A nanobody against a bacterial cupin domain

A site made mostly of β-strands poses an awkward chemical problem. Its backbone groups are largely paired with one another, and its side chains mix greasy, polar and charged groups within a small area. A binder has to cover nonpolar surface without stranding polar atoms away from water. The target here was a cupin domain-containing protein from Gammaproteobacteria, possibly one domain of a larger chain, and the binder was a 126-residue nanobody. Every structure and binding outcome described here came from computer prediction rather than measurement.

Target sequence: MKYSSELFLKGSEQERVKVDEGMFRQNLGFNDKLMLCRVNFETGSIGYTHAHPHSQVAYVESGAFDFTIGSETKRLVAGDCAYIPPNEQHGAVCIEAGVLLDIFSPVREDFLEDEDS

Starting nanobody: EVQLVESGGGLVQPGGSLRLSCAASGRTDSIKYMAWFRQAPGQEREFVAGILRESGENLYADSVRGRFTNSRDNSKNTLYLQMNSLRAEDTAVYYCAAYAVEVDDSTGRPIFKYYWGQGTLVTVSS

In silico complex, binder last:
Amino acid sequence: MKYSSELFLKGSEQERVKVDEGMFRQNLGFNDKLMLCRVNFETGSIGYTHAHPHSQVAYVESGAFDFTIGSETKRLVAGDCAYIPPNEQHGAVCIEAGVLLDIFSPVREDFLEDEDS
Amino acid sequence: EVQLVESGGGLVQPGGSLRLSCAASGRTDSIKYMAWFRQAPGQEREFVAGILRESGENLYADSVRGRFTNSRDNSKNTLYLQMNSLRAEDTAVYYCAAYAVEVDDSTGRPIFKYYWGQGTLVTVSS
């Protein structure tokens, strides 16, 4: 196992890394097989421009998002989620400032290598 | 692919008005969202206003709400930004951006693209 987080993480202590305009990511619990990230979005920001081989669930903790997977777009609000299969193009527009919880399997190694910016 | 051309920037006194335009050309039916961002000297680029192409729903940054208004022409391919009650802190380069879902010619699958214009300078000075 190459990657592993601490067993207990306090969200308030995790570094916010800017990943694009109006988007800040915190890496939370992970090992080689899974990863949880928390992403803060400002209104009008745009997330996700590429496909990846990881399976992903994006859960809306707060706010509102127009989430596009392939050619289909849905408005998601707190309590809703999107399942993104491997290698499926996806993106989101933040409609109301909020938070996504992103779950990946396996781990997003690129998030661990790119923490400086 | 999409091309964005901005116009309408200039010098204006505080309290004045300007109207910016952003004309989109190319695969414009692939556009899902168009927006204005701005960048002042020494600052990070920030969201100003946006419009969802299908619904026509407008989004505004809190700093400009009530002063700036989006609109568009009948084709939905030209985005306007009416800027009223301008202040010194509105001085910036204003960029048009578009978020599009295109078809990748090599795979036949959707691909997501983000396009930027070259920017137009707005100076608010007494």

Positions were numbered sequentially along each chain, without an antibody numbering scheme. In the starting model, the nanobody's Y33 in CDR1 lay against target G44, I46 and V93. In CDR2, L52 and L59 met target I95, while E57 formed a salt bridge with target R75. CDR3 reached target I46, T68, G70, Q89 to G91 and V93. From the framework, E44 paired with target K18, R45 touched target E21, and F47 covered target T43 and G44.

Each variant was made from the best design so far, called the reference, and compared with it. All substitutions were in the nanobody.

1. Y33→P replaced the CDR1 tyrosine that rested on target G44, I46 and V93 and hydrogen-bonded to the G44 backbone. The modelled interaction got much weaker, and the starting design remained the reference. No reliable placement emerged for the variant. Proline has little reach and restricts the backbone, so either lost contact or a distorted loop could have been responsible.

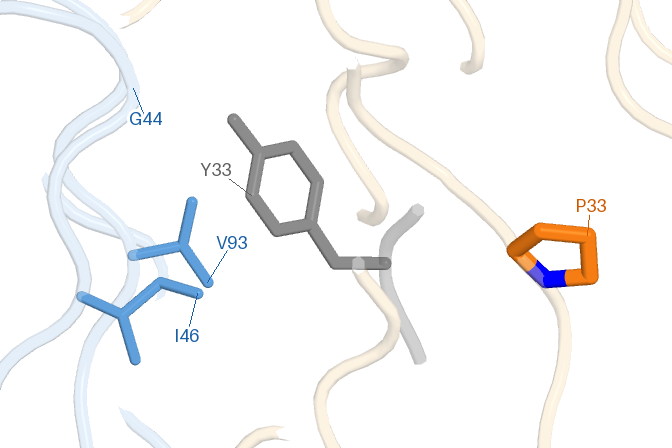
Y33→P laid onto the reference pose near target G44, I46 and V93, with the old side chain in gray, the new one in orange and target residues in blue. The close-ups each come from a single predicted structure, whose polar contacts are dashed; some don't hold up in repeat predictions, and the text doesn't count them.

2. Y99→F removed the hydroxyl from a CDR3 ring that touched target I46 and V93. The variant was predicted to bind more tightly and became the reference. F99 stayed against I46, although the V93 contact was not seen in this model. The hydroxyl had shown no hydrogen bond to the target, so removing it may have spared the cost of burying a polar group beside nonpolar ones.

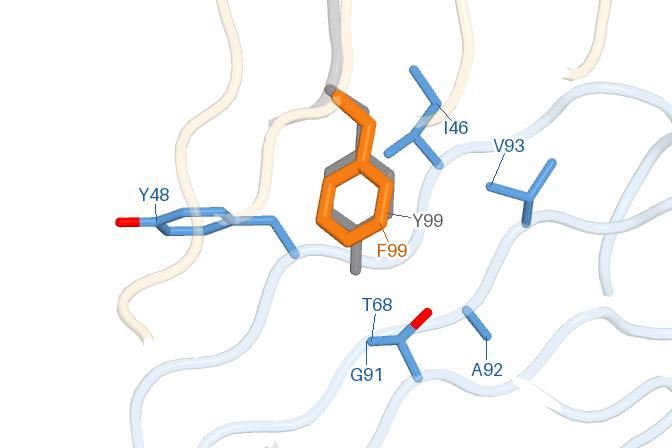
Y99→F with target I46, Y48, T68, G91, A92 and V93.

3. F112→L exchanged a CDR3 ring lying across target T68, Q89, H90 and G91 for a smaller, branched side chain. This was predicted to improve binding and was carried forward. L112 kept T68, Q89 and H90, gave up G91 and reached target T49, while the nanobody's V101 gained contact with target S71. Leucine may have fitted this uneven surface more easily than a rigid ring, letting the loop settle.

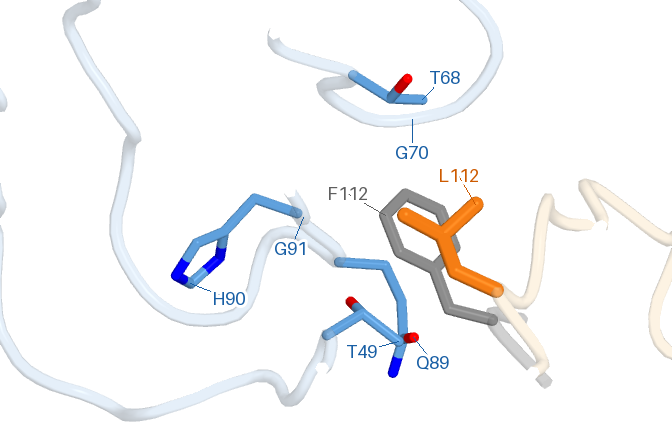
F112→L with target T49, T68, G70, Q89, H90 and G91.

4. L52→A cut a CDR2 side chain that leaned on target I95 down to a methyl group. Predicted binding was far weaker, and the reference kept its leucine. The variant could not be positioned with confidence. Alanine was probably too short to reach I95, which suggested that this small hydrophobic contact helped anchor the whole complex.

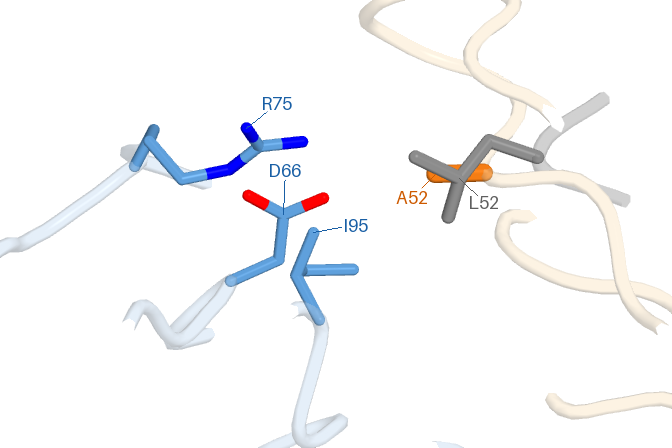
L52→A with target D66, R75 and I95.

5. Y114→L replaced a CDR3 tyrosine that by then touched both I46 and Y48 of the target. The modelled interaction got stronger, and the substitution joined the reference. L114 retained both partners. Elsewhere, framework F37 came into contact with target I46, and F99 lost a contact it had acquired with target T68. A less bulky residue may have let the nanobody close more snugly around I46.

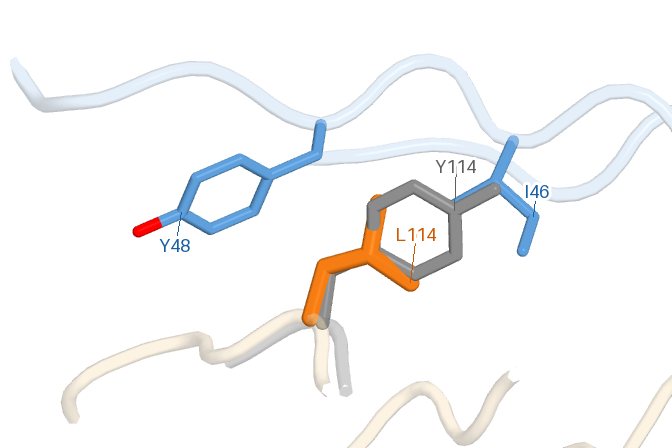
Y114→L with target I46 and Y48.

6. L59→H put an imidazole in place of the other CDR2 leucine in contact with target I95. The change was predicted to impair binding severely and was dropped. No dependable arrangement of the complex was found. Histidine is flat and polar, and the side chain of I95 offers its nitrogens no partner, so it was plausibly a poor replacement in a hydrocarbon contact.

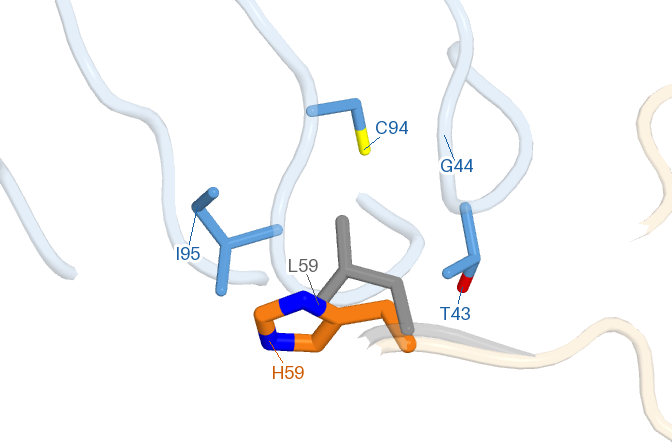
L59→H laid onto the reference pose, with target T43, G44, C94 and I95.

7. K113→N removed a positive charge from a CDR3 position that only grazed target Y48. Predicted binding was essentially unchanged, so the reference stood. N113 brushed Y48 just as lightly, and F99 regained its contact with target T68. Neither the length nor the charge of the lysine appeared to contribute much.

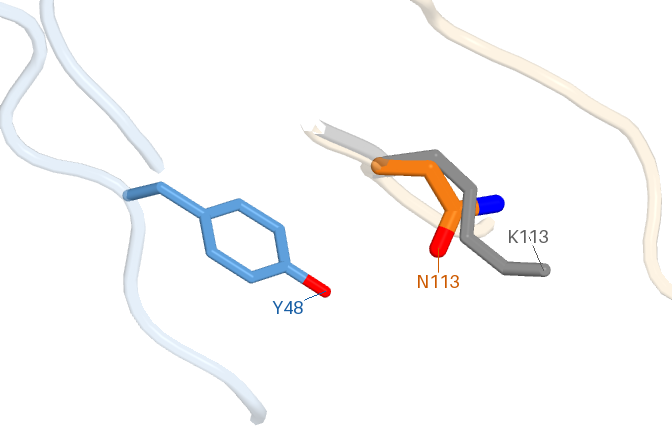
K113→N beside target Y48.

8. P110→S replaced the CDR3 proline sitting against the target loop at G70 and S71. The modelled interaction stayed about as strong as before, and the proline was retained. S110 preserved both contacts and added a hydrogen bond to the S71 backbone. An exposed hydrogen bond often merely replaces one to water, and any gain here may also have been offset by a more flexible loop.

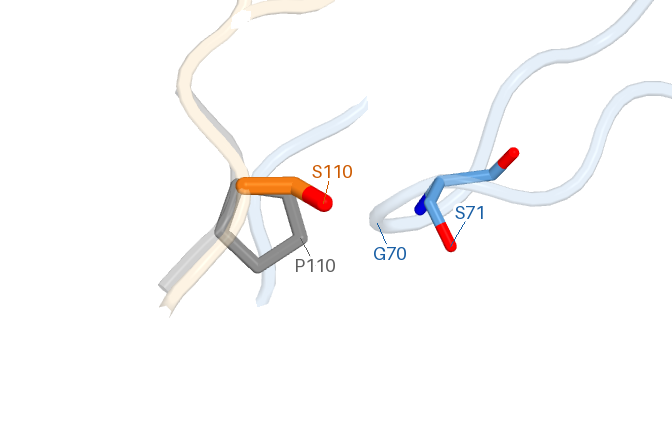
P110→S with target G70 and S71.

9. Y33→N and R109→F were made together. The tyrosine had covered target G44, I46 and V93, whereas R109 in CDR3 had no persistent partner on the target. This variant was predicted to bind much more weakly, and neither substitution was kept. The nanobody adopted a different pose, with N33 touching and hydrogen-bonding to target E15 and F109 still unengaged. Losing the tyrosine's nonpolar surface was the likelier cause, but the two effects could not be separated.

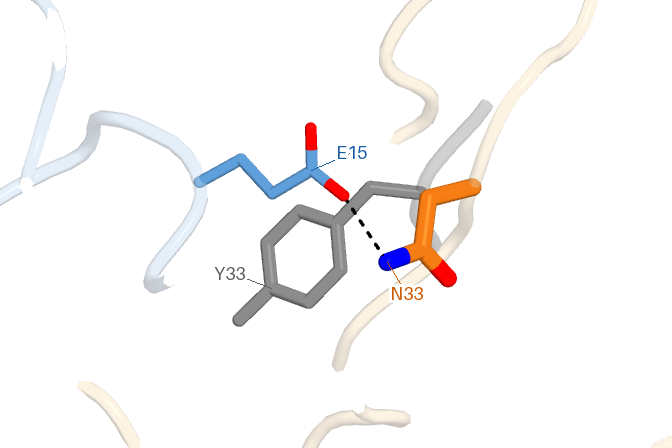
Y33→N near target E15, with the old binder laid onto the new pose.

10. R109→E reversed the charge at that same unengaged CDR3 position, this time with Y33 intact. It made no appreciable difference to predicted binding, and the reference was left alone. E109 found no lasting partner either. This tolerance pointed further toward Y33→N as the trouble in the previous variant, although phenylalanine at 109 had not been tested by itself.

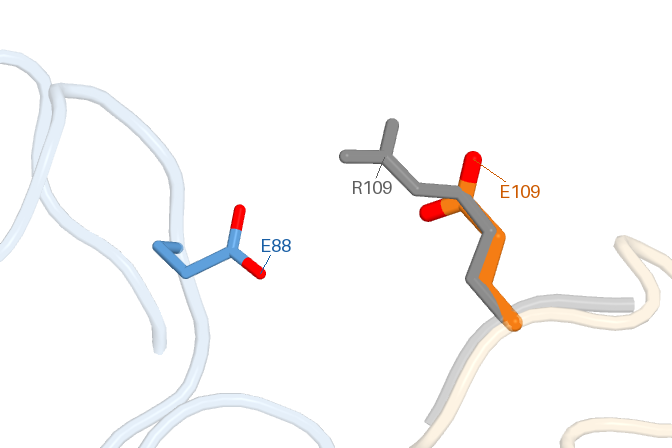
R109→E with target E88.

11. L52→G removed the whole CDR2 side chain that met target I95 from position 52. The modelled interaction weakened sharply, and the leucine stayed. G52 made no sustained contact with the target, while F99 gained target T68 and lost V93, which it had been touching again in the reference. Glycine may have loosened the loop, but the similar result with alanine favored missing hydrophobic bulk as the shared explanation.

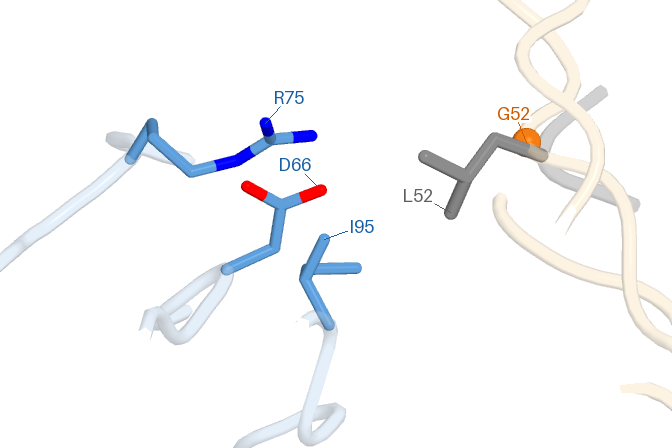
L52→G with target D66, R75 and I95.

12. Y33→H offered a smaller, more polar ring in place of the tyrosine over target G44, I46 and V93. The variant was predicted to bind far more weakly and was discarded. Its position on the target remained uncertain. Aromatic character alone was evidently insufficient, perhaps because histidine brought polar nitrogens up against I46 and V93.

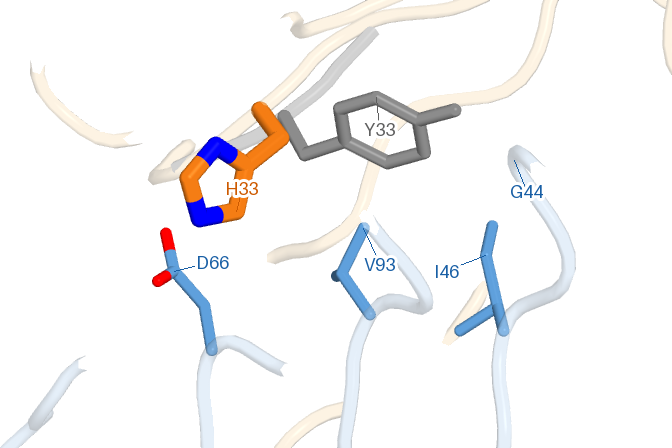
Y33→H laid onto the reference pose, with target G44, I46, D66 and V93.

13. Y33→Q tried a flexible amide where the tyrosine touched target I46 and V93 and bonded to the G44 backbone. This was predicted to impair binding greatly, and the reference again kept Y33. No convincing complex emerged. Glutamine can donate hydrogen bonds, but that ability apparently could not make up for the lost nonpolar surface.

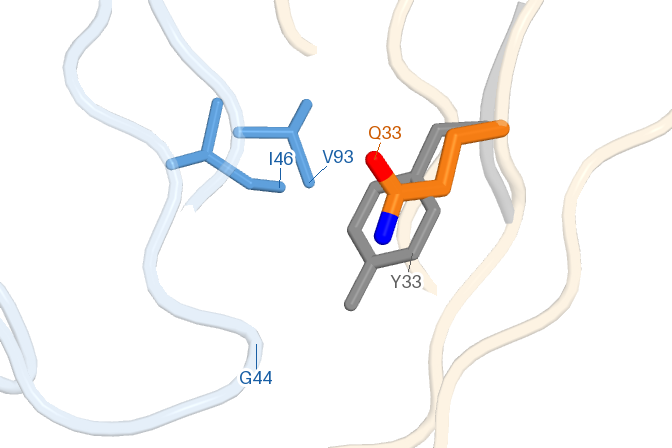
Y33→Q laid onto the reference pose, with target G44, I46 and V93.

14. K32→L and V101→N changed two loops at once. K32 in CDR1 had no regular contact with the target, and V101 in CDR3 rested against target S71. Together they were predicted to improve binding, and both entered the reference. L32 lightly brushed target T68 and T73, and N101 hydrogen-bonded to the backbone of target G70. Meanwhile, L112 lost its contact with target Q89, including a backbone hydrogen bond. The new polar contact, the added nonpolar surface or both could have helped, and neither substitution could be credited alone.

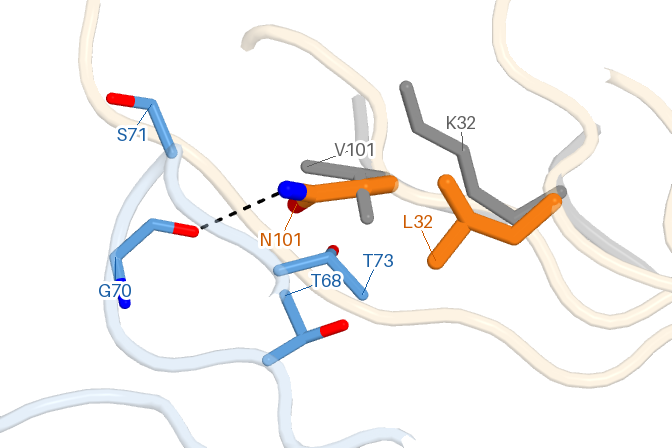
V101→N and K32→L with target T68, G70, S71 and T73.

15. Y33→L put an aliphatic side chain where the tyrosine still covered target G44, I46 and V93 and bonded to the G44 backbone. Predicted binding held roughly level, so the reference was unchanged. L33 lost G44 and the hydrogen bond but kept I46 and V93. Set beside the proline and polar variants, though these came from earlier references, this suggested that the position chiefly needed a hydrophobic side chain with enough reach.

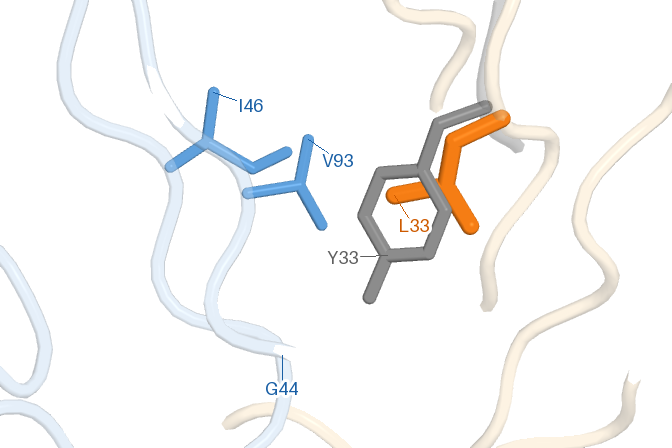
Y33→L with target G44, I46 and V93.

16. L52→I shifted the branch point of the CDR2 side chain touching target I95 without changing its size. The variant was predicted to bind about as tightly as the reference and did not replace it. I52 maintained the I95 contact. Taken with alanine and glycine, it implied that hydrophobic volume mattered more here than exact shape.

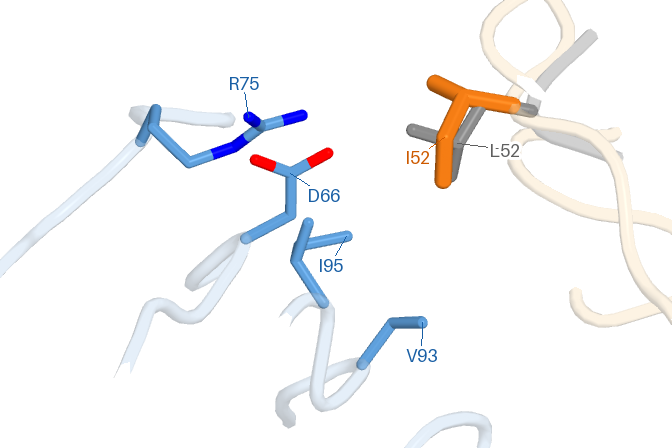
L52→I with target D66, R75, V93 and I95.

17. L114→V shortened by one carbon the CDR3 residue whose partner was now target Y48. The modelled interaction became much weaker, and the leucine was kept. The variant had no trustworthy binding orientation. Both tyrosine and leucine had reached Y48, so valine may have been too short, or its branching next to the backbone may have disturbed the loop.

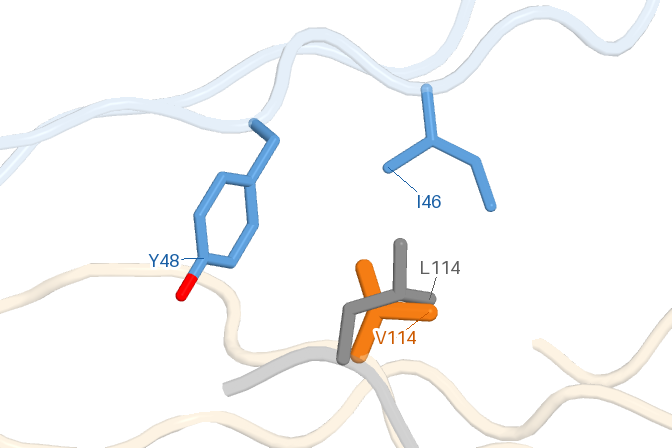
L114→V laid onto the reference pose, with target I46 and Y48.

The best design overall was variant 14, carrying K32→L, Y99→F, V101→N, F112→L and Y114→L. It was predicted to bind far more tightly than the starting nanobody, and its interface was modelled with confidence.

Final nanobody: EVQLVESGGGLVQPGGSLRLSCAASGRTDSILYMAWFRQAPGQEREFVAGILRESGENLYADSVRGRFTNSRDNSKNTLYLQMNSLRAEDTAVYYCAAFANEVDDSTGRPILKLYWGQGTLVTVSS

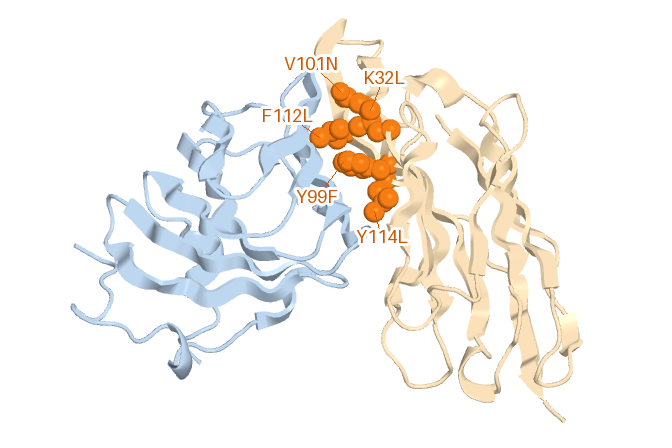
The whole final complex, with the target in pale blue, the nanobody in pale orange and side chains that differ from the start as orange spheres.

For this target, the predictions favored hydrophobic cover for I46, V93, I95 and Y48. Over target I46 and V93, nanobody position 33 worked with tyrosine or leucine, and phenylalanine beat tyrosine at 99, with F37 also touching I46. Target I95 called for leucine or isoleucine at 52 and leucine at 59. Leucine was also preferred to the original aromatic residues at 114, against target Y48, and at 112, against target T68 and H90.

Around that core, the favored design combined L32 with N101, which bonded to the target's G70 backbone. It retained the salt bridges from E44 and E57 to target K18 and R75, although their importance went untested and E44 also lay near the like-charged target E21. Positions 109, 110 and 113 each accepted a substitution with little predicted effect. What the predictions favored avoiding was proline or a small or mid-sized polar residue at 33, histidine at 59, and side chains too short to reach the target at 52 and 114.